Side-chain swaps in a minibinder for oxidized purine nucleoside triphosphate hydrolase

The surface covered on the target, oxidized purine nucleoside triphosphate hydrolase, consisted mostly of loops and strands, with a phenylalanine-rich patch bordered by basic and acidic side chains. A 78-residue minibinder lay across it, making contact mainly through its second helix. All structures and binding effects described here were computed, and none was measured.

Target sequence: MSLTKLFTLVFLRKEDQILLGLKKRGFGMNKWNGFGGKVEPHETIIEAAVRELSEESRMTVKPSDLINIAHLEFTFHEEPVMMDVRVFVTKTFEGTPKETEEMAPKWFNIKDLPFSKMWPDDEIWFPYMLEGKKFVGKFHYKGFDTILHHTIEEQESMEAFYANRK

Starting binder: MEEELRELKRMLAEFLRRVDRLEEKRRRGEKLSDSELIRLYMFYDDILGEIKRLARKDPSVSELFPALFRGNRKIFNN

Modelled complex:
């Protein structure tokens, strides 16, 4: 029935800051977000996460330093697509953020996040991520701005969540 | 590579057809629905992803799409 598209999303943290990028083109243009994109057929999810972060921000992380903290599902009213988004966080990284063709990176204080310029779901689940929780979020949108319904369920372990989906 | 570039050309042609249809709606004074814009943006992202994938395999591909690798042109009017 629906087509599933698999994406990565990476957030870098240092002290009380989080790195976001202003998306410069495409789906989500003019919104602040983490760094990520579609997983390609020949790479693992972790490989895609590292690649997209580098391409969009010039930041480097080791695969072993990425922590999978969330599974997000996005569906859209009257669209047969489901976005499967694997969310990663790390405090261990190298480099200085640089603007690219895709994103303009900026460090934000977690007390002053630009939620009005982010996807509406971010305000709902960012608190879970910032408190170090593991979780599953499901969001059903109508258009770009309206969440018709959602759920968030905390998880003890993302590994256990994926093992039980089979 | 030749087959991959042919498929990319088919995707680009379809993208342009979709843009033309939406521009015609605007000329008639019709509003573009959020659903129509979501589909167009997602297709744009698919095309961009394919171009970037091919450019990693053969860097000369990036020379065919300089606006995507250096430009900031908006695709739609705001």
């Amino acid at each position: 029935m629906s087509l599933t598209k698999l994406f990565t999303l990476v957030f870098l943290r240092k002290e009380d800051q989080i790195l976001l990028g202003l998306k410069k083109r495409g789906f989500g243009m003019n919104k602040w977000n983490g760094f990520g994109g579609k997983v390609e057929p020949h790479e693992t999810i972790i490989e895609a996460a590292v690649r997209e972060l580098s391409e969009e921000s010039r930041m480097t992380v080791k695969p072993s330093d990425l922590i999978n903290i969330a599974h997000l599902e996005f569906t859209f009213h009257e669209e047969p697509v489901m976005m499967d988004v694997r969310v990663f966080v790390t405090k261990t990284f190298e480099g200085t953020p640089k603007e690219t063709e895709e994103m303009a990176p900026k460090w934000f204080n977690i007390k002053d996040l630009p939620f009005s310029k982010m996807w509406p779901d971010d305000e709902i689940w960012f608190p879970y991520m910032l408190e170090g929780k593991k979780f599953v979020g499901k969001f059903h949108y109508k258009g770009f701005d309206t969440i018709l319904h959602h759920t968030i369920e905390e998880q003890e372990s993302m590994e256990a969540f994926y093992a039980n989906r089979k | 590579m030749e087959e991959e570039l042919r498929e990319l050309k088919r995707m680009l042609a379809e993208f342009l057809r979709r843009v033309d249809r939406l521009e015609e709606k605007r000329r008639r004074g019709e509003k573009l629905s959020d659903s129509e814009l979501i589909r167009l943006y997602m297709f744009y992202d698919d095309i961009l992803g394919e171009i970037k994938r091919l450019a990693r395999k053969d860097p000369s591909v990036s020379e065919l799409f300089p606006a995507l690798f250096r430009g900031n042109r908006k695709i739609f009017n705001n």

Each candidate was built from and compared with the parent sequence, meaning the best design up to that point. Every swap was made in the binder.

1. S35N+L48I changed two positions in helix 2, where S35 had hydrogen-bonded to target E79 and L48 had rested against target R25. The predicted effect on binding was strongly positive, and this candidate became the parent sequence. N35 kept the bond to E79 and added one to the backbone of target H77, while I48 only grazed target R25 and E102. Binder D34 also gained a hydrogen bond to the backbone of target F144. The longer amide of asparagine may have bridged partners that serine could not, although neither swap was tested alone.

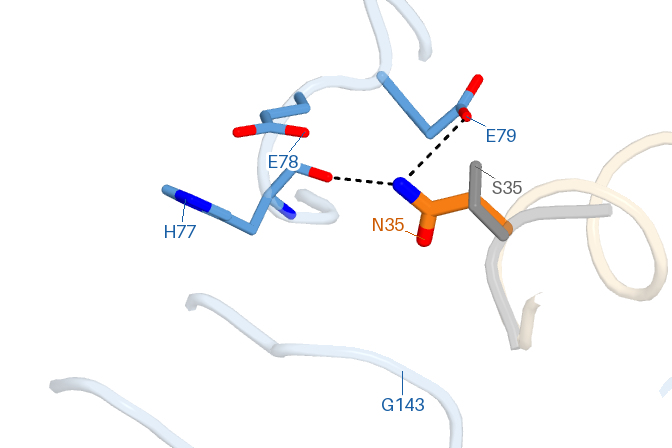
S35N is shown with target H77, E78, E79 and G143, with the old side chain gray, the new one orange and the target residues blue. In every panel, a dashed line is a polar contact in that particular model; the text follows the consensus of the predictions, so the two can differ.

2. F65K replaced a helix 3 residue that had no lasting contact with the target. Predicted affinity was about the same, and the parent sequence was retained. K65 formed a salt bridge with target E101 but also approached the positive charge of target R25, while binder K52 traded target E102 for target E52 and E55. The electrostatic gains and costs may have roughly cancelled.

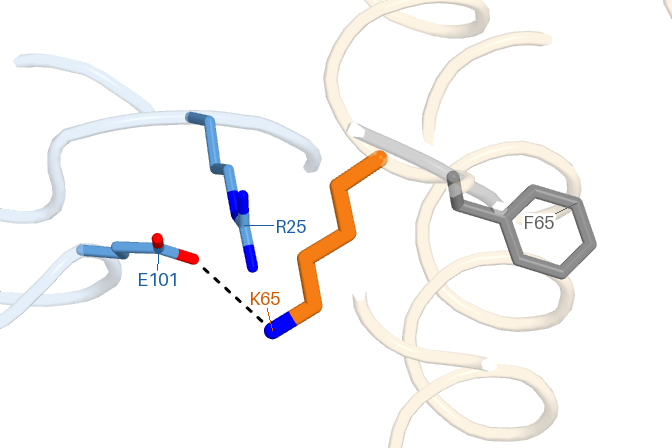
F65K is shown with target R25 and E101.

3. D34I removed the aspartate that lay against target G143 and F144 and hydrogen-bonded to the latter's backbone. With this swap applied, modelled binding was greatly reduced, and it was dropped. No reliable bound arrangement emerged. Isoleucine has neither a charge nor a side-chain hydrogen-bond acceptor, so it was plausibly a poor partner for the target's exposed backbone.

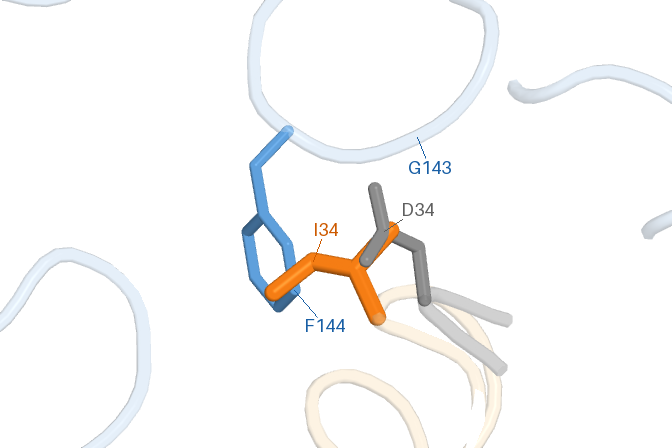
D34I is overlaid on the parent's pose beside target G143 and F144.

4. R53F+F76W altered binder R53, which had leaned on target E40, and binder F76, which had no persistent target contact. The computed effect on binding was strongly negative, and the pair was discarded. The binder could not be placed with confidence. Losing a positive side chain beside a glutamate was a possible cause, but the bulky tryptophan could also have contributed.

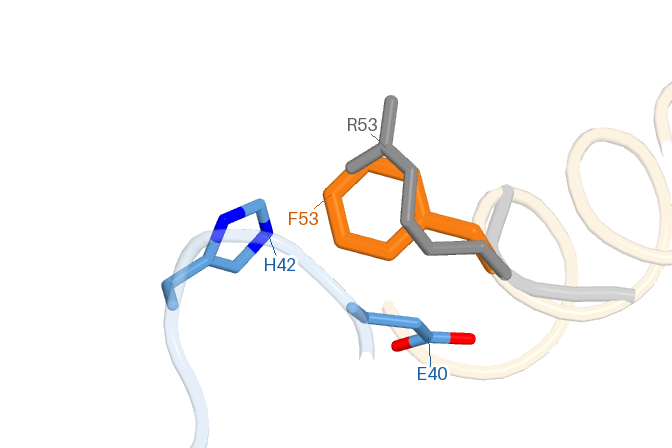
R53F is shown with target E40 and H42.

5. D34V+N72Y replaced the aspartate beside target G143 and F144, together with a helix 3 asparagine that lacked a steady partner. Predicted affinity worsened sharply, and neither swap was kept. The complex was too uncertain for new contacts to be read. Valine resembles the isoleucine of candidate 3, so the change at position 34 may have been enough, leaving the tyrosine's role unknown.

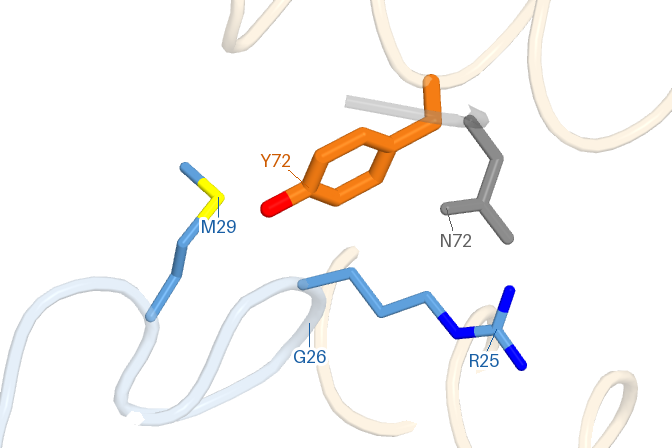
N72Y is overlaid on the parent's pose beside target R25, G26 and M29.

6. L37Y+R56Y put tyrosines at two sites in helix 2. L37 had touched target F144, and R56 had formed salt bridges with target E40 and E55 while lying against target R51. With both applied, binding was expected to be much weaker, and the parent sequence stood. No dependable pose was found. Lost charge pairing, crowding at F144, or both could have been responsible.

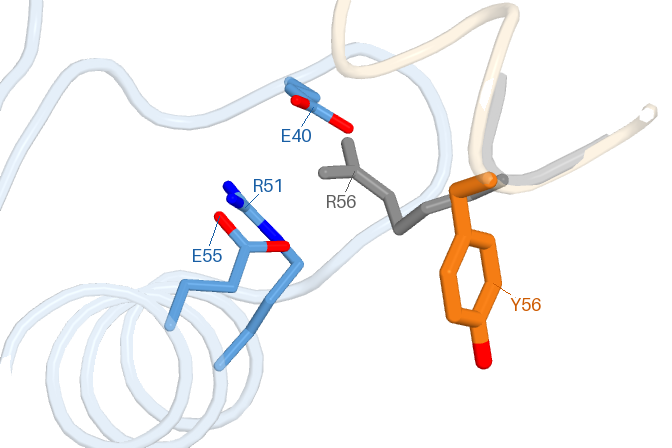
R56Y is overlaid on the parent's pose beside target E40, R51 and E55.

7. D46Y removed a carboxylate that had bridged target K5 and K38. Its predicted effect on binding was strongly negative, and it was rejected. The binder's position became uncertain, probably because a large neutral ring could not replace a negative charge between two lysines.

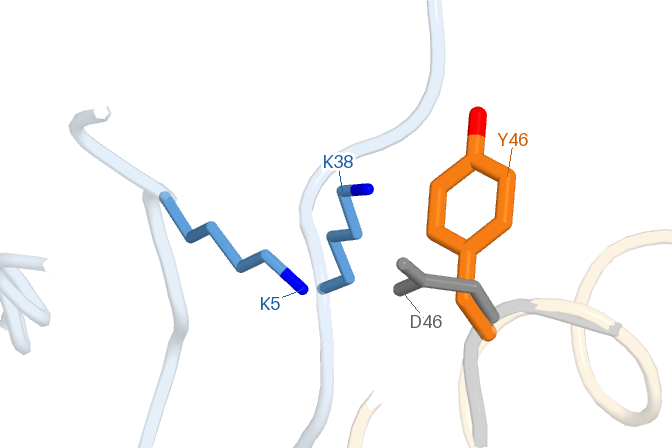
D46Y is overlaid on the parent's pose beside target K5 and K38.

8. F65K+N72E introduced charges at two helix 3 positions that had no stable contact with the target. Predicted affinity improved greatly, and both swaps entered the parent sequence. K65 paired with target E101, and E72 hydrogen-bonded to the backbone of target G26. Binder F69 settled against target R25 and E101, and binder N78 against target M29, although some helix 2 contacts lapsed, including the hydrogen bond from D34. Since F65K alone had been neutral, the gain appeared to need N72E, by itself or in cooperation with K65, perhaps to draw helix 3 onto the target.

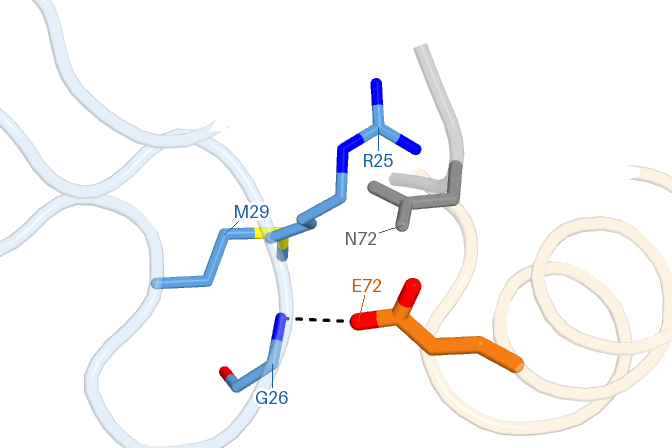
N72E is shown with target R25, G26 and M29, with the earlier binder overlaid on the new pose.

9. D46L exchanged the aspartate paired with target K5 and K38 for an aliphatic side chain. With it applied, computed binding was greatly reduced, and the swap was set aside. L46 made neither salt bridge and scarcely reached K38. Together with candidate 7, this suggested that the missing charge mattered more than the shape of the replacement.

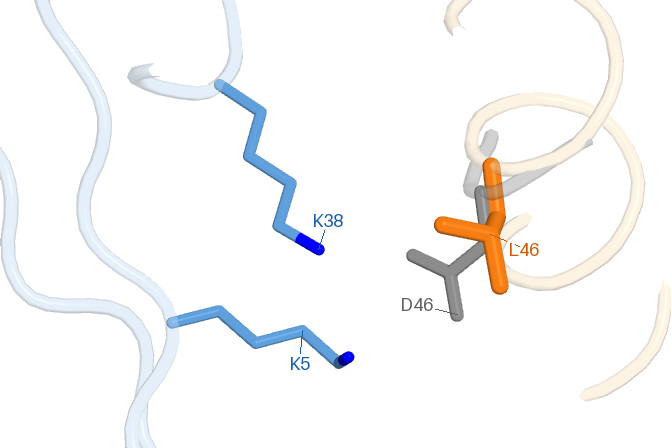
D46L is shown with target K5 and K38.

10. Y41S shortened a helix 2 side chain that had lain against target G26, F27 and F144. The predicted effect on binding was positive, and the candidate became the parent sequence. S41 still touched G26 and F27 but no longer F144. Binder I38 regained a contact with target F27, and binder D34 recovered its hydrogen bond, though near the like charge of target D145. The smaller residue may have let its neighbors sit more snugly.

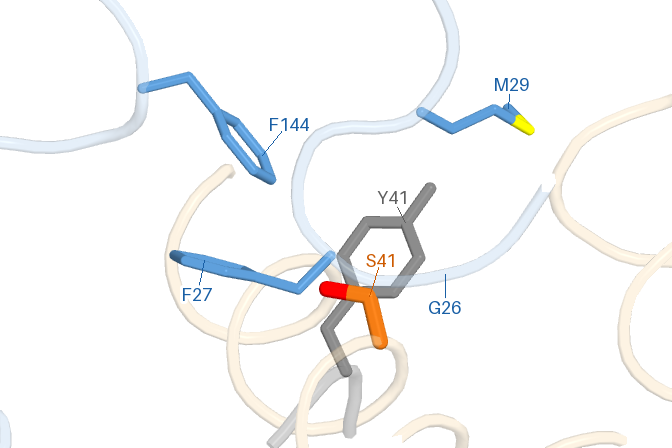
Y41S is shown with target G26, F27, M29 and F144.

11. R53N changed only the arginine resting on target E40. Modelled affinity worsened substantially, and the arginine was retained. No trustworthy pose remained. As in candidate 4, a long positive side chain seemed to suit this acidic spot, even though R53 had shown no salt bridge.

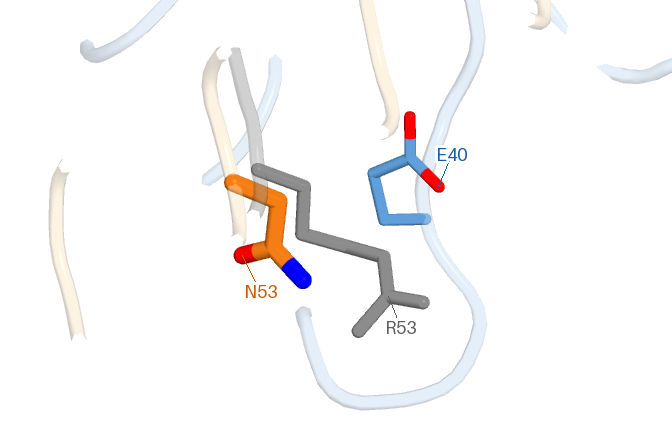
R53N is shown with target E40.

12. D34S+M42Y altered the aspartate at target G143 and F144 and a methionine nestled against target F27, F76 and V81. With the pair applied, binding was predicted to fall steeply, and neither swap was carried forward. S34 hardly reached its former partners, while Y42 kept target F27 and V81 but lost target F76. Serine may have been too short and tyrosine too rigid, but their effects could not be separated.

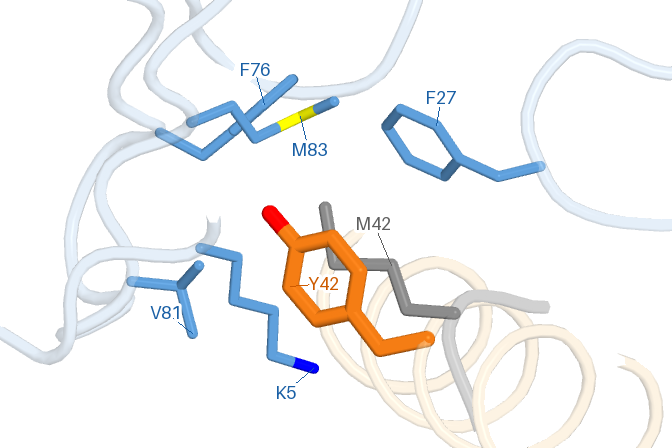
M42Y is shown with target K5, F27, F76, V81 and M83.

13. R39H+D46Y replaced two salt-bridging residues, R39 facing target E79 and D46 facing target K5 and K38. The computed effect on binding was strongly negative, leaving the parent sequence unchanged. H39 held E79 through a hydrogen bond, whereas Y46 merely brushed K38. D46Y had been damaging alone and could account for the loss, so the histidine could not be judged.

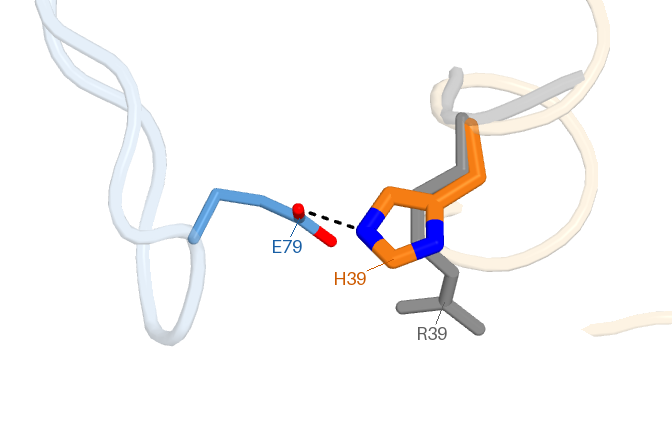
R39H is shown with target E79.

14. D45W+F76L changed binder D45, which had paired with target K23 and hydrogen-bonded to the backbone of target F27, and binder F76, which by now touched target M29. Predicted affinity worsened greatly, and the candidate was dropped. W45 lay against target F7, F27 and M83, while L76 had no steady partner. The new nonpolar contacts apparently did not make up for what was lost at the two sites.

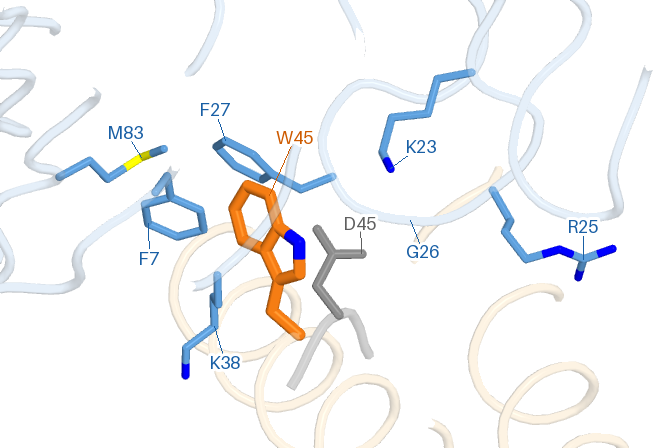
D45W is shown with target F7, K23, R25, G26, F27, K38 and M83.

15. M42L+D45G replaced the methionine on target F27, F76 and V81 and the aspartate engaging target K23 and F27. With these swaps applied, expected binding was much reduced, and they were not kept. The pose was unresolved. Glycine removed the carboxylate and may have loosened the helix, although branched leucine could also have fitted poorly.

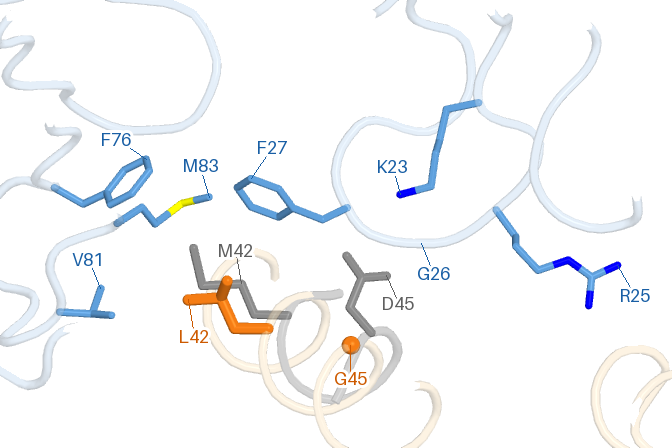
M42L+D45G is shown with target K23, R25, G26, F27, F76, V81 and M83.

The best design overall was candidate 10, carrying S35N+Y41S+L48I+F65K+N72E. It was predicted to bind far better than the starting binder, and its interface was modelled with confidence.

Final binder: MEEELRELKRMLAEFLRRVDRLEEKRRRGEKLSDNELIRLSMFYDDIIGEIKRLARKDPSVSELKPALFRGERKIFNN

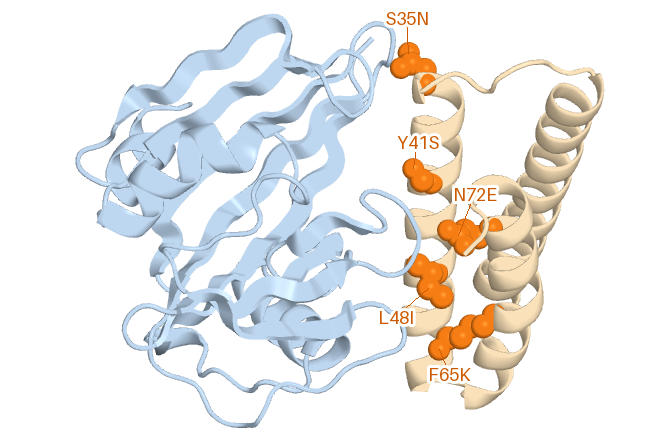
The whole final complex is shown with the target pale blue, the binder pale orange and the side chains that differ from the start as orange spheres.

The predictions favored a binder whose second helix presented nonpolar L37, I38 and M42 to the patch formed by target F27, F76, V81 and F144, with a small serine preferred to tyrosine at position 41. Around this core they favored matched polar groups: binder D34 at the backbone of target F144, D45 at target K23, D46 between target K5 and K38, and N35 and R39 at target E79. Positive K52, R53 and R56 faced the target's acidic E40, E55 and E102. In helix 3, K65 and E72 were favored as a pair, although only K65 kept a steady target contact in the final model.

The clearest changes to avoid, each predicted to be costly alone, were hydrophobic replacements of binder D34 or D46 and the loss of R53. Swaps at binder positions 37, 39, 42, 45, 56 and 76 fared poorly but were tried only in pairs, so the case for preserving each of those residues was less direct.